Mutating a nanobody against a Brevibacillus DUF3471 protein

The target, a DUF3471 domain-containing protein from Brevibacillus choshinensis: MSVTGVYEHQCYGTITISYIDGQLSMRYNGLVFVLKPMADSRFLATLDESYTLQFPISFQTNHEGMIVSLSAPFEPGEGAKPLVFTRKEMNSLPKWSDGHDG

The starting binder, a 124-residue nanobody (VHH): QVQLVESGGGLVQAGDSLTLSCAASGRTSSIKLMGWFRQHPGKEREFVASIRSSDGSTYYADSVKGRFTISRDDVKNMVYLQMNSLKPEDTAVYYCAAALILLPYSKASSYLYWGQGTQVTVSS

Predicted complex (target, then binder):
Amino acid sequence: MSVTGVYEHQCYGTITISYIDGQLSMRYNGLVFVLKPMADSRFLATLDESYTLQFPISFQTNHEGMIVSLSAPFEPGEGAKPLVFTRKEMNSLPKWSDGHDG
Amino acid sequence: QVQLVESGGGLVQAGDSLTLSCAASGRTSSIKLMGWFRQHPGKEREFVASIRSSDGSTYYADSVKGRFTISRDDVKNMVYLQMNSLKPEDTAVYYCAAALILLPYSKASSYLYWGQGTQVTVSS
């Protein structure tokens, strides 16, 4: 089950998940985060230059087991629910290819 | 790639007012949240106030609510902290901070860029 792709939110922009040099990575707002699995099926996003900026993300599947969205804690209010970025359909890419931001 | 420069600190009497300024330069269009933290001698930085770039929403620490006001000037890329009814307990180094990712506003770890700090001293 591949998590790579483009995930969009109307107000908060675009997250791109891809492999960079074999490492699962997240690109958002000009920053690149390394993604590593957590014990509870989430991924920890870490800015690879500092380790001081970290947060968990999670992916959601539909009834058929397909990845359809990504949740991130990008709402600064206390007690706020995670934001949900919806996976964008990739109609123009090669049938086996994952998108790579570059 | 974002630089922040604070100004306006100084020595004041209890009960006085003071305005701090923070000038942002560089990738300012990427900033999602601007904030003020302060550091008392021998302690960790603590949250004071922040303002959201997208809609101007403001957030305050309980200890400053009603006395401090954060505001911004988008044309000048400036953020201000108006501090009224100052108390000796407000004595600290005040830091401006900027976040490119909307994470919890009260955590210093949410903010990627920091200014050099400006000293505020409130005499009893």

The site was largely hydrophobic. The target's strands supplied Y12, Y28, L31, F33 and F55, and its loops added L47, L53, P73, F74 and P76, along with the polar N29 and acidic E75. Numbering is sequential along each chain and follows no antibody scheme. All structures and outcomes here were computed, and none was checked by experiment.

The starting nanobody relied mostly on CDR3, where L100, I101, L102, L103, Y105 and L112 lay against this surface. In CDR1, the backbone of S30 hydrogen bonded to target N29. In CDR2, R52 formed a hydrogen bond with target Y12 and a salt bridge with target E75. Every mutation was in the nanobody, and each mutant was built on the best design so far, the incumbent.

1. The I101T+S106E mutant showed greatly reduced predicted binding. I101 had nestled among target Y28, L31, F33 and F74, while S106 only grazed target E78. The mutant could not be placed reliably on the target, so there were no new contacts to inspect. Threonine is smaller and more polar than isoleucine and probably suited that aromatic cluster poorly, though a glutamate near the target's acidic E78 may also have hurt. The starting design stayed.

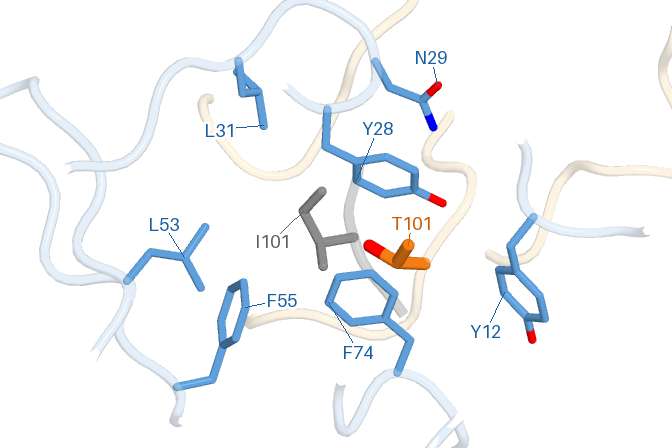
I101T, with the old side chain in gray, the new one in orange, and target residues including Y28, L31, F55 and F74 in blue. Each close-up shows one of several predicted models, with close polar atoms joined by dashes; a bond that most other predictions lack is treated as absent in the text.

2. When L100R+L102P was modelled, it came out far behind the incumbent. L100 had rested on target L31 and hydrogen bonded through its backbone to target N29. L102 had touched target Y12, F74 and P76 and shared a backbone hydrogen bond with target E75. No trustworthy pose emerged. Arginine would bring charge to a greasy spot, and proline at 102 would remove a backbone NH and restrict the loop, so either could have been responsible.

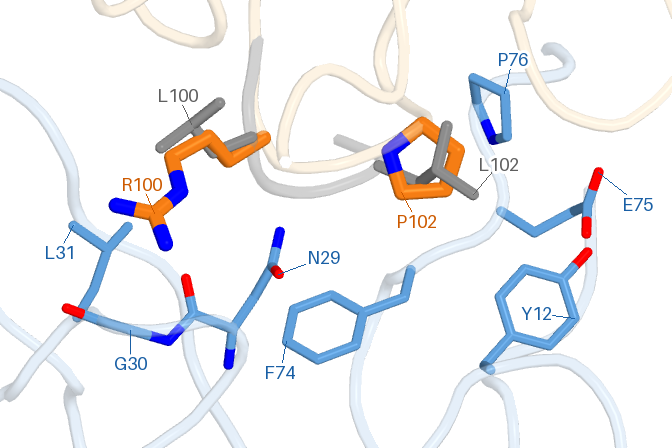
L100R+L102P laid onto the earlier design's pose, near target Y12, N29, L31, F74, E75 and P76.

3. Introducing S30Q raised predicted binding. Serine had offered only its backbone hydrogen bond to target N29. Glutamine kept that bond and also lay against the asparagine, presumably because a longer polar side chain could reach surface that serine could not. This mutant became the incumbent.

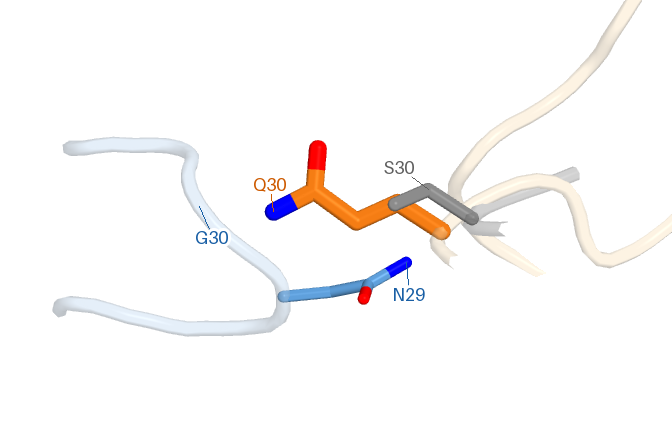
S30Q beside target N29 and G30.

4. Here's what L103Q+Y105F did to this binder: it sharply lowered predicted affinity. L103 had sat among target L53, F55, P73 and F74, and Y105 had leaned on target P76. The mutant's placement was too uncertain to read. A polar amide in that nonpolar patch seemed a likelier cause than the loss of a tyrosine hydroxyl, but the pair did not separate the two. Neither mutation was kept.

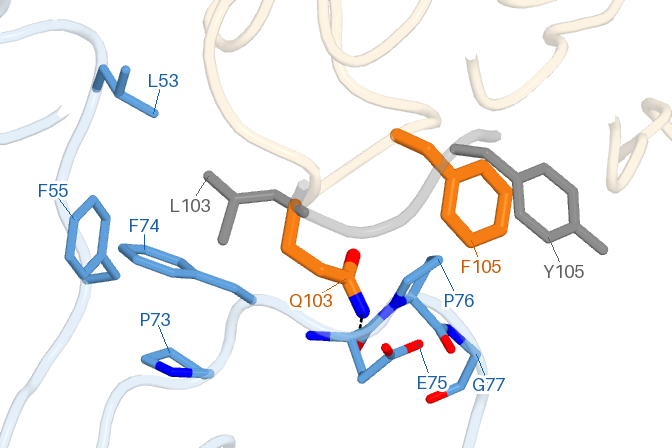
L103Q+Y105F with target L53, F55, P73, F74 and P76.

5. With I101Y in place, the binder was predicted to hold the target far more loosely. The isoleucine's contacts with target Y28, L31, F33 and F74 gave way to a complex with no dependable pose. Because this was a single mutation, the loss belonged to position 101. An aromatic neighborhood does not necessarily have room for another ring, and tyrosine's bulk or its hydroxyl probably fitted badly. I101 stayed.

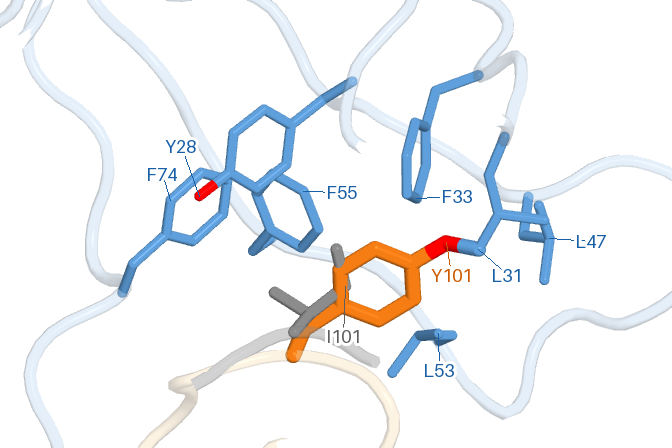
I101Y among target Y28, L31, F33, F55 and F74.

6. The L100I+L103V mutant showed much weaker computed binding. L100 had engaged target N29 and L31, and L103 had covered target L53, F55, P73 and F74, but no convincing arrangement was found for their replacements. Both new residues are hydrophobic, so greasiness alone was evidently insufficient. Both also branch next to the backbone, and valine has less reach than leucine, which may have spoiled the fit. The pair was discarded.

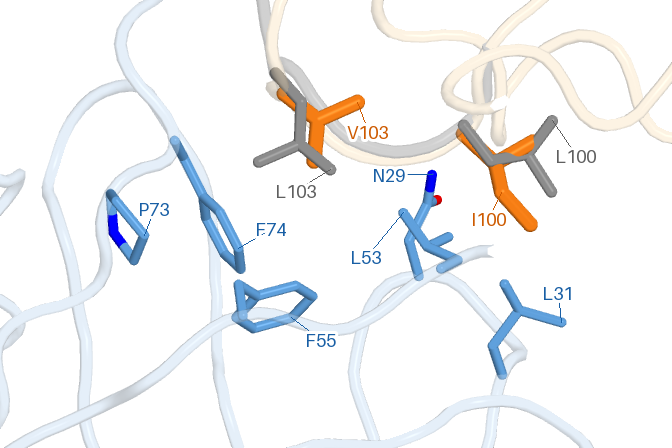
L100I+L103V with target N29, L31, L53, F55, P73 and F74.

7. When L103Y was modelled, it finished well behind the incumbent, by a large margin. Leucine had fitted against target L53, F55, P73 and F74, whereas the tyrosine mutant had no reliable position on the target. A long, rigid ring with a polar tip may have been unable to occupy the space that the smaller aliphatic side chain filled.

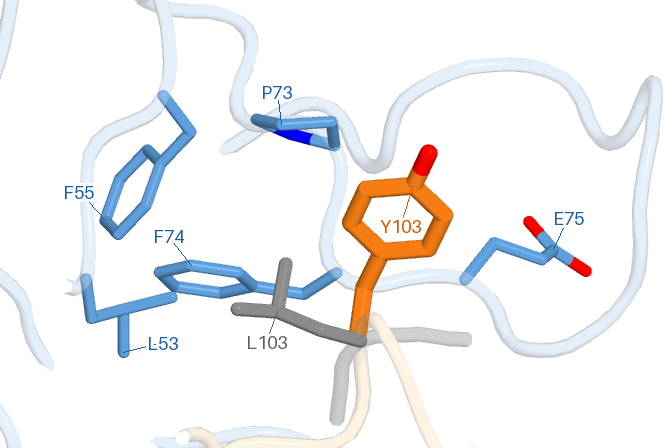
L103Y near target L53, F55, P73, F74 and E75.

8. Introducing L103H lowered predicted binding steeply. The same leucine contacts with target L53, F55, P73 and F74 were at stake, and again the resulting pose was too doubtful to interpret. Histidine is smaller than tyrosine but still flat and polar. Together with the glutamine, valine and tyrosine mutants, it suggested that this patch favored both the shape and the nonpolar character of leucine. The S30Q design remained the incumbent.

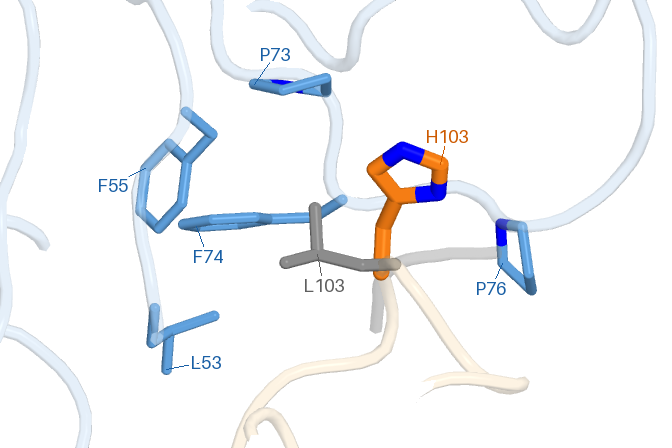
L103H near target L53, F55, P73, F74 and P76.

9. Here's what L100V+L102R did: it lowered expected affinity. V100 preserved the backbone bond to target N29 and the contact with target L31. R102 still touched target Y12, and it traded leucine's packing against target F74 and P76 for a hydrogen bond to that tyrosine and a salt bridge with target E75. Elsewhere, R52 lost its bond to target Y12, Q30 its packing against target N29, and I101 its contact with target L31. The new arginine may have competed with R52 for partners, a reminder that added polar bonds need not be a net gain. Neither mutation was carried forward.

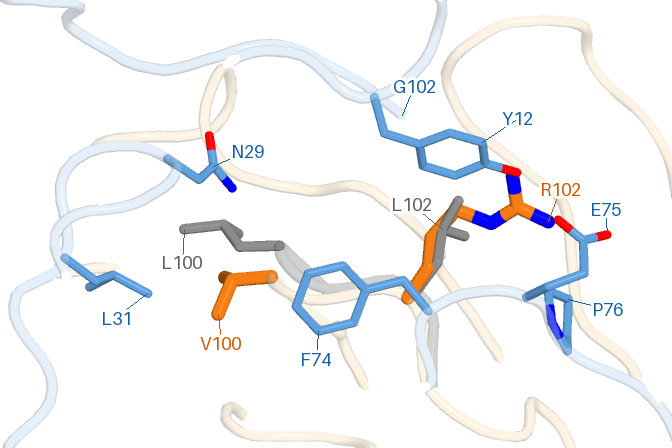
L100V+L102R with target Y12, N29, L31, F74, E75 and P76.

10. With L100P in place, the binder was predicted to grip the target more tightly. Proline retained leucine's backbone bond to target N29 and its contact with target L31, and also reached target L53. I101 gained target L53 and F55, and S109 formed a backbone-to-backbone hydrogen bond with target L53. In exchange, I101 and L112 came off target L31, and Q30 stopped packing against target N29. Proline's ring plausibly held CDR3 in a shape that suited the site. The new incumbent carried S30Q+L100P.

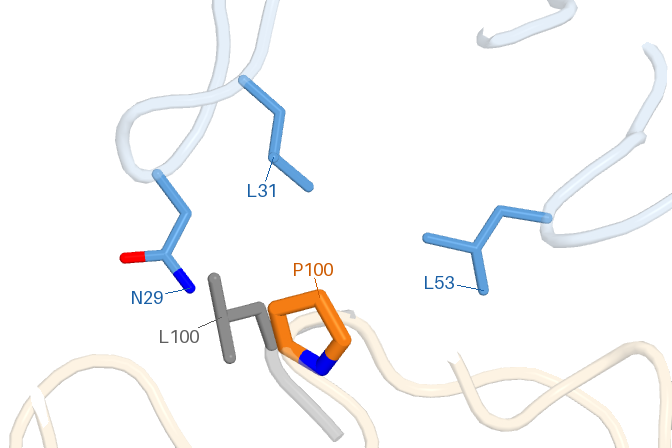
L100P beside target N29, L31 and L53.

11. The L33A+P104S mutant showed improved predicted binding. Binder position 33, in CDR1, had no consistent contact with the target before or after, and position 104 only brushed target P76 as either residue. L112 regained target L31, while L102 lost target F74. These contacts did not explain the gain. An indirect effect on loop shape was possible, but neither mutation could be credited alone. Both joined the incumbent.

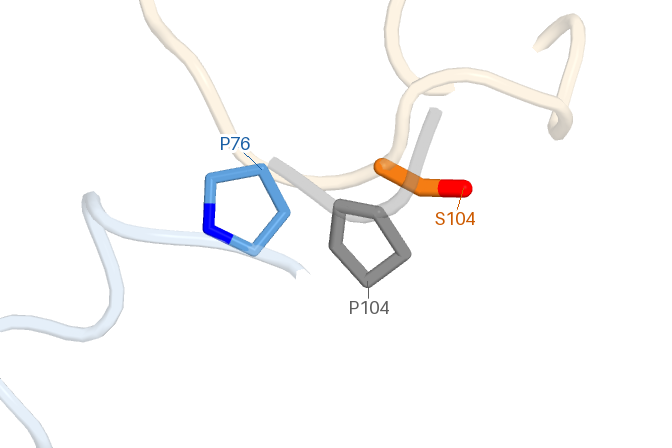
P104S next to target P76.

12. When L102G was modelled, it came out behind the incumbent. Leucine had by now been resting only on target P76, and glycine merely skimmed target P73, F74, E75 and P76. Removing the side chain probably cost useful nonpolar contact and may have made the loop floppier. L102 was retained.

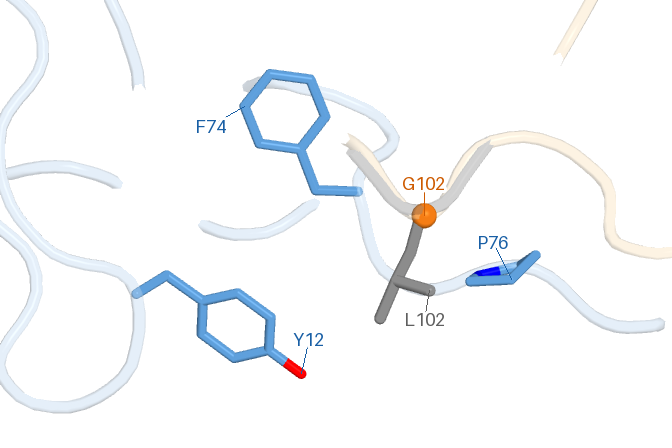
L102G with target Y12, F74 and P76.

13. Introducing L112R lowered computed binding. L112, late in CDR3, had lain across target L31, L47 and L53. Arginine still met target L47 and L53, presumably through its aliphatic stem, but missed target L31, and the backbone bond between binder S109 and target L53 disappeared. A charged side chain seemed a poor match for a patch of leucines, and the incumbent stood.

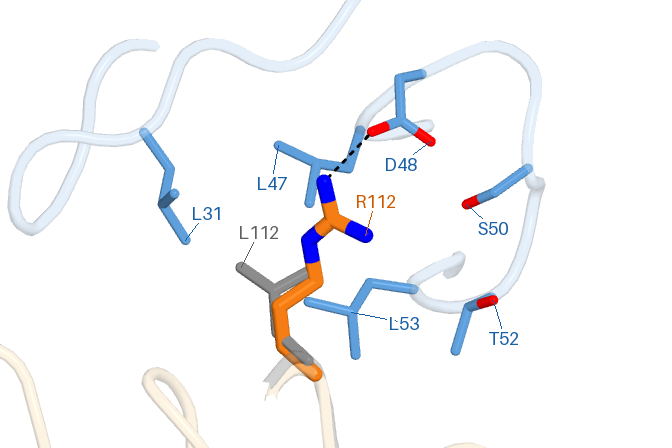
L112R near target L31, L47, D48 and L53.

14. Here's what S110V did to the binder: it reduced predicted affinity. Serine and valine alike made only glancing contact with target L53, but the neighbors changed. P100 and L112 both lost their packing against that leucine, and S109 lost its backbone bond to it. The branched valine may have shifted this stretch of CDR3, which would explain why a nearly noncontacting position mattered. S110 stayed.

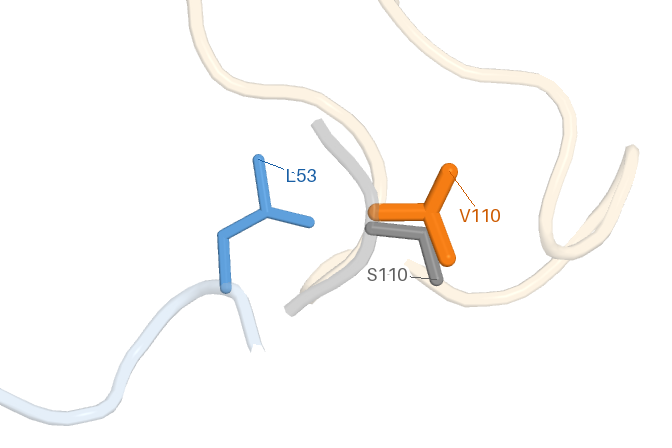
S110V beside target L53.

15. With L112M in place, the binder was expected to bind more loosely. Methionine kept leucine's contacts with target L31 and L47 but not with target L53. Although I101 picked up target L31, P100 came away from target L53 and the S109 backbone bond broke. As with arginine, a longer, more flexible side chain seemed to support this part of the interface less well than leucine, even without a charge. The mutation was dropped.

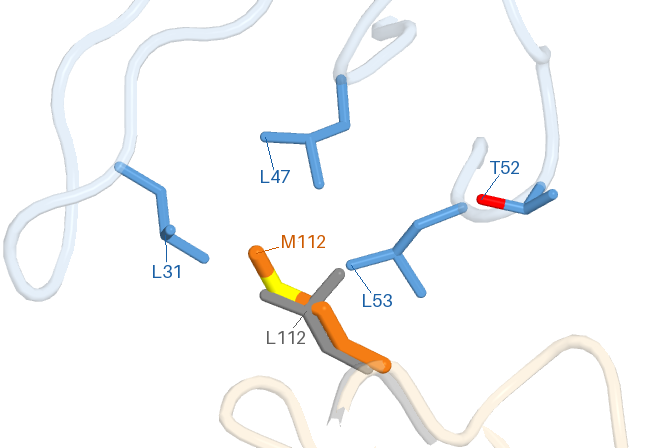
L112M with target L31, L47, T52 and L53.

16. The Q30S+L102G mutant showed greatly reduced predicted binding. In the incumbent, Q30 lay against target N29 and hydrogen bonded to it through both backbone and side chain, whereas serine kept only the backbone bond. Glycine again replaced leucine's packing against target P76 with faint contacts, and R52 lost its bond to target Y12. The drop was larger than for L102G alone, which supported a contribution from Q30. The incumbent was kept.

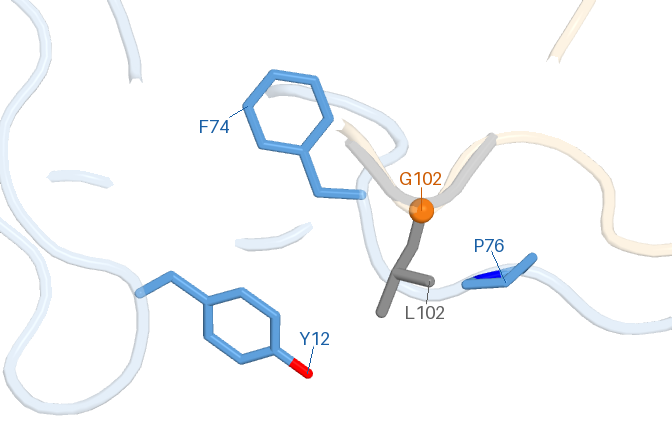
L102G shown against target Y12, F74 and P76.

The best design was mutant 11, carrying S30Q+L33A+L100P+P104S, with a confidently modelled interface and far better predicted binding than the start: QVQLVESGGGLVQAGDSLTLSCAASGRTSQIKAMGWFRQHPGKEREFVASIRSSDGSTYYADSVKGRFTISRDDVKNMVYLQMNSLKPEDTAVYYCAAAPILLSYSKASSYLYWGQGTQVTVSS

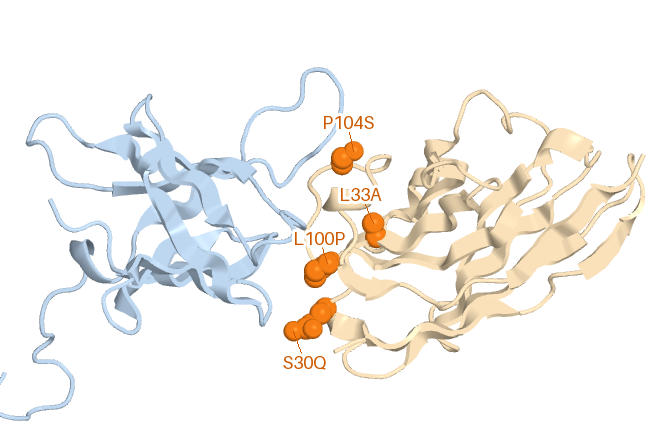
The whole final complex, with the target in pale blue, the binder in pale orange, and the side chains that differ from the start as orange spheres.

For this target, the predictions favored a closely fitted, aliphatic CDR3. Its core was I101 against target Y28, F33, F55 and F74, and L103 against target L53, F55 and F74. Around them, L112 covered target L31, L47 and L53, while L102 and Y105 rested on target P76. Proline was preferred at 100 and serine at 110, apparently helping the S109 backbone pair with target L53. The polar contacts came chiefly from Q30 at target N29 and R52 at target Y12 and E75, and binder A33 and S104 were favored as a pair.

The predictions argued against rings or polar side chains at 101 and 103, glycine at 102, valine at 110, and arginine or methionine at 112. Every mutant that added a charge to CDR3 also fell behind, although most carried a second mutation. Even swaps between hydrophobic residues could be costly, so the site appeared to want the particular shape of each side chain as well as its greasiness.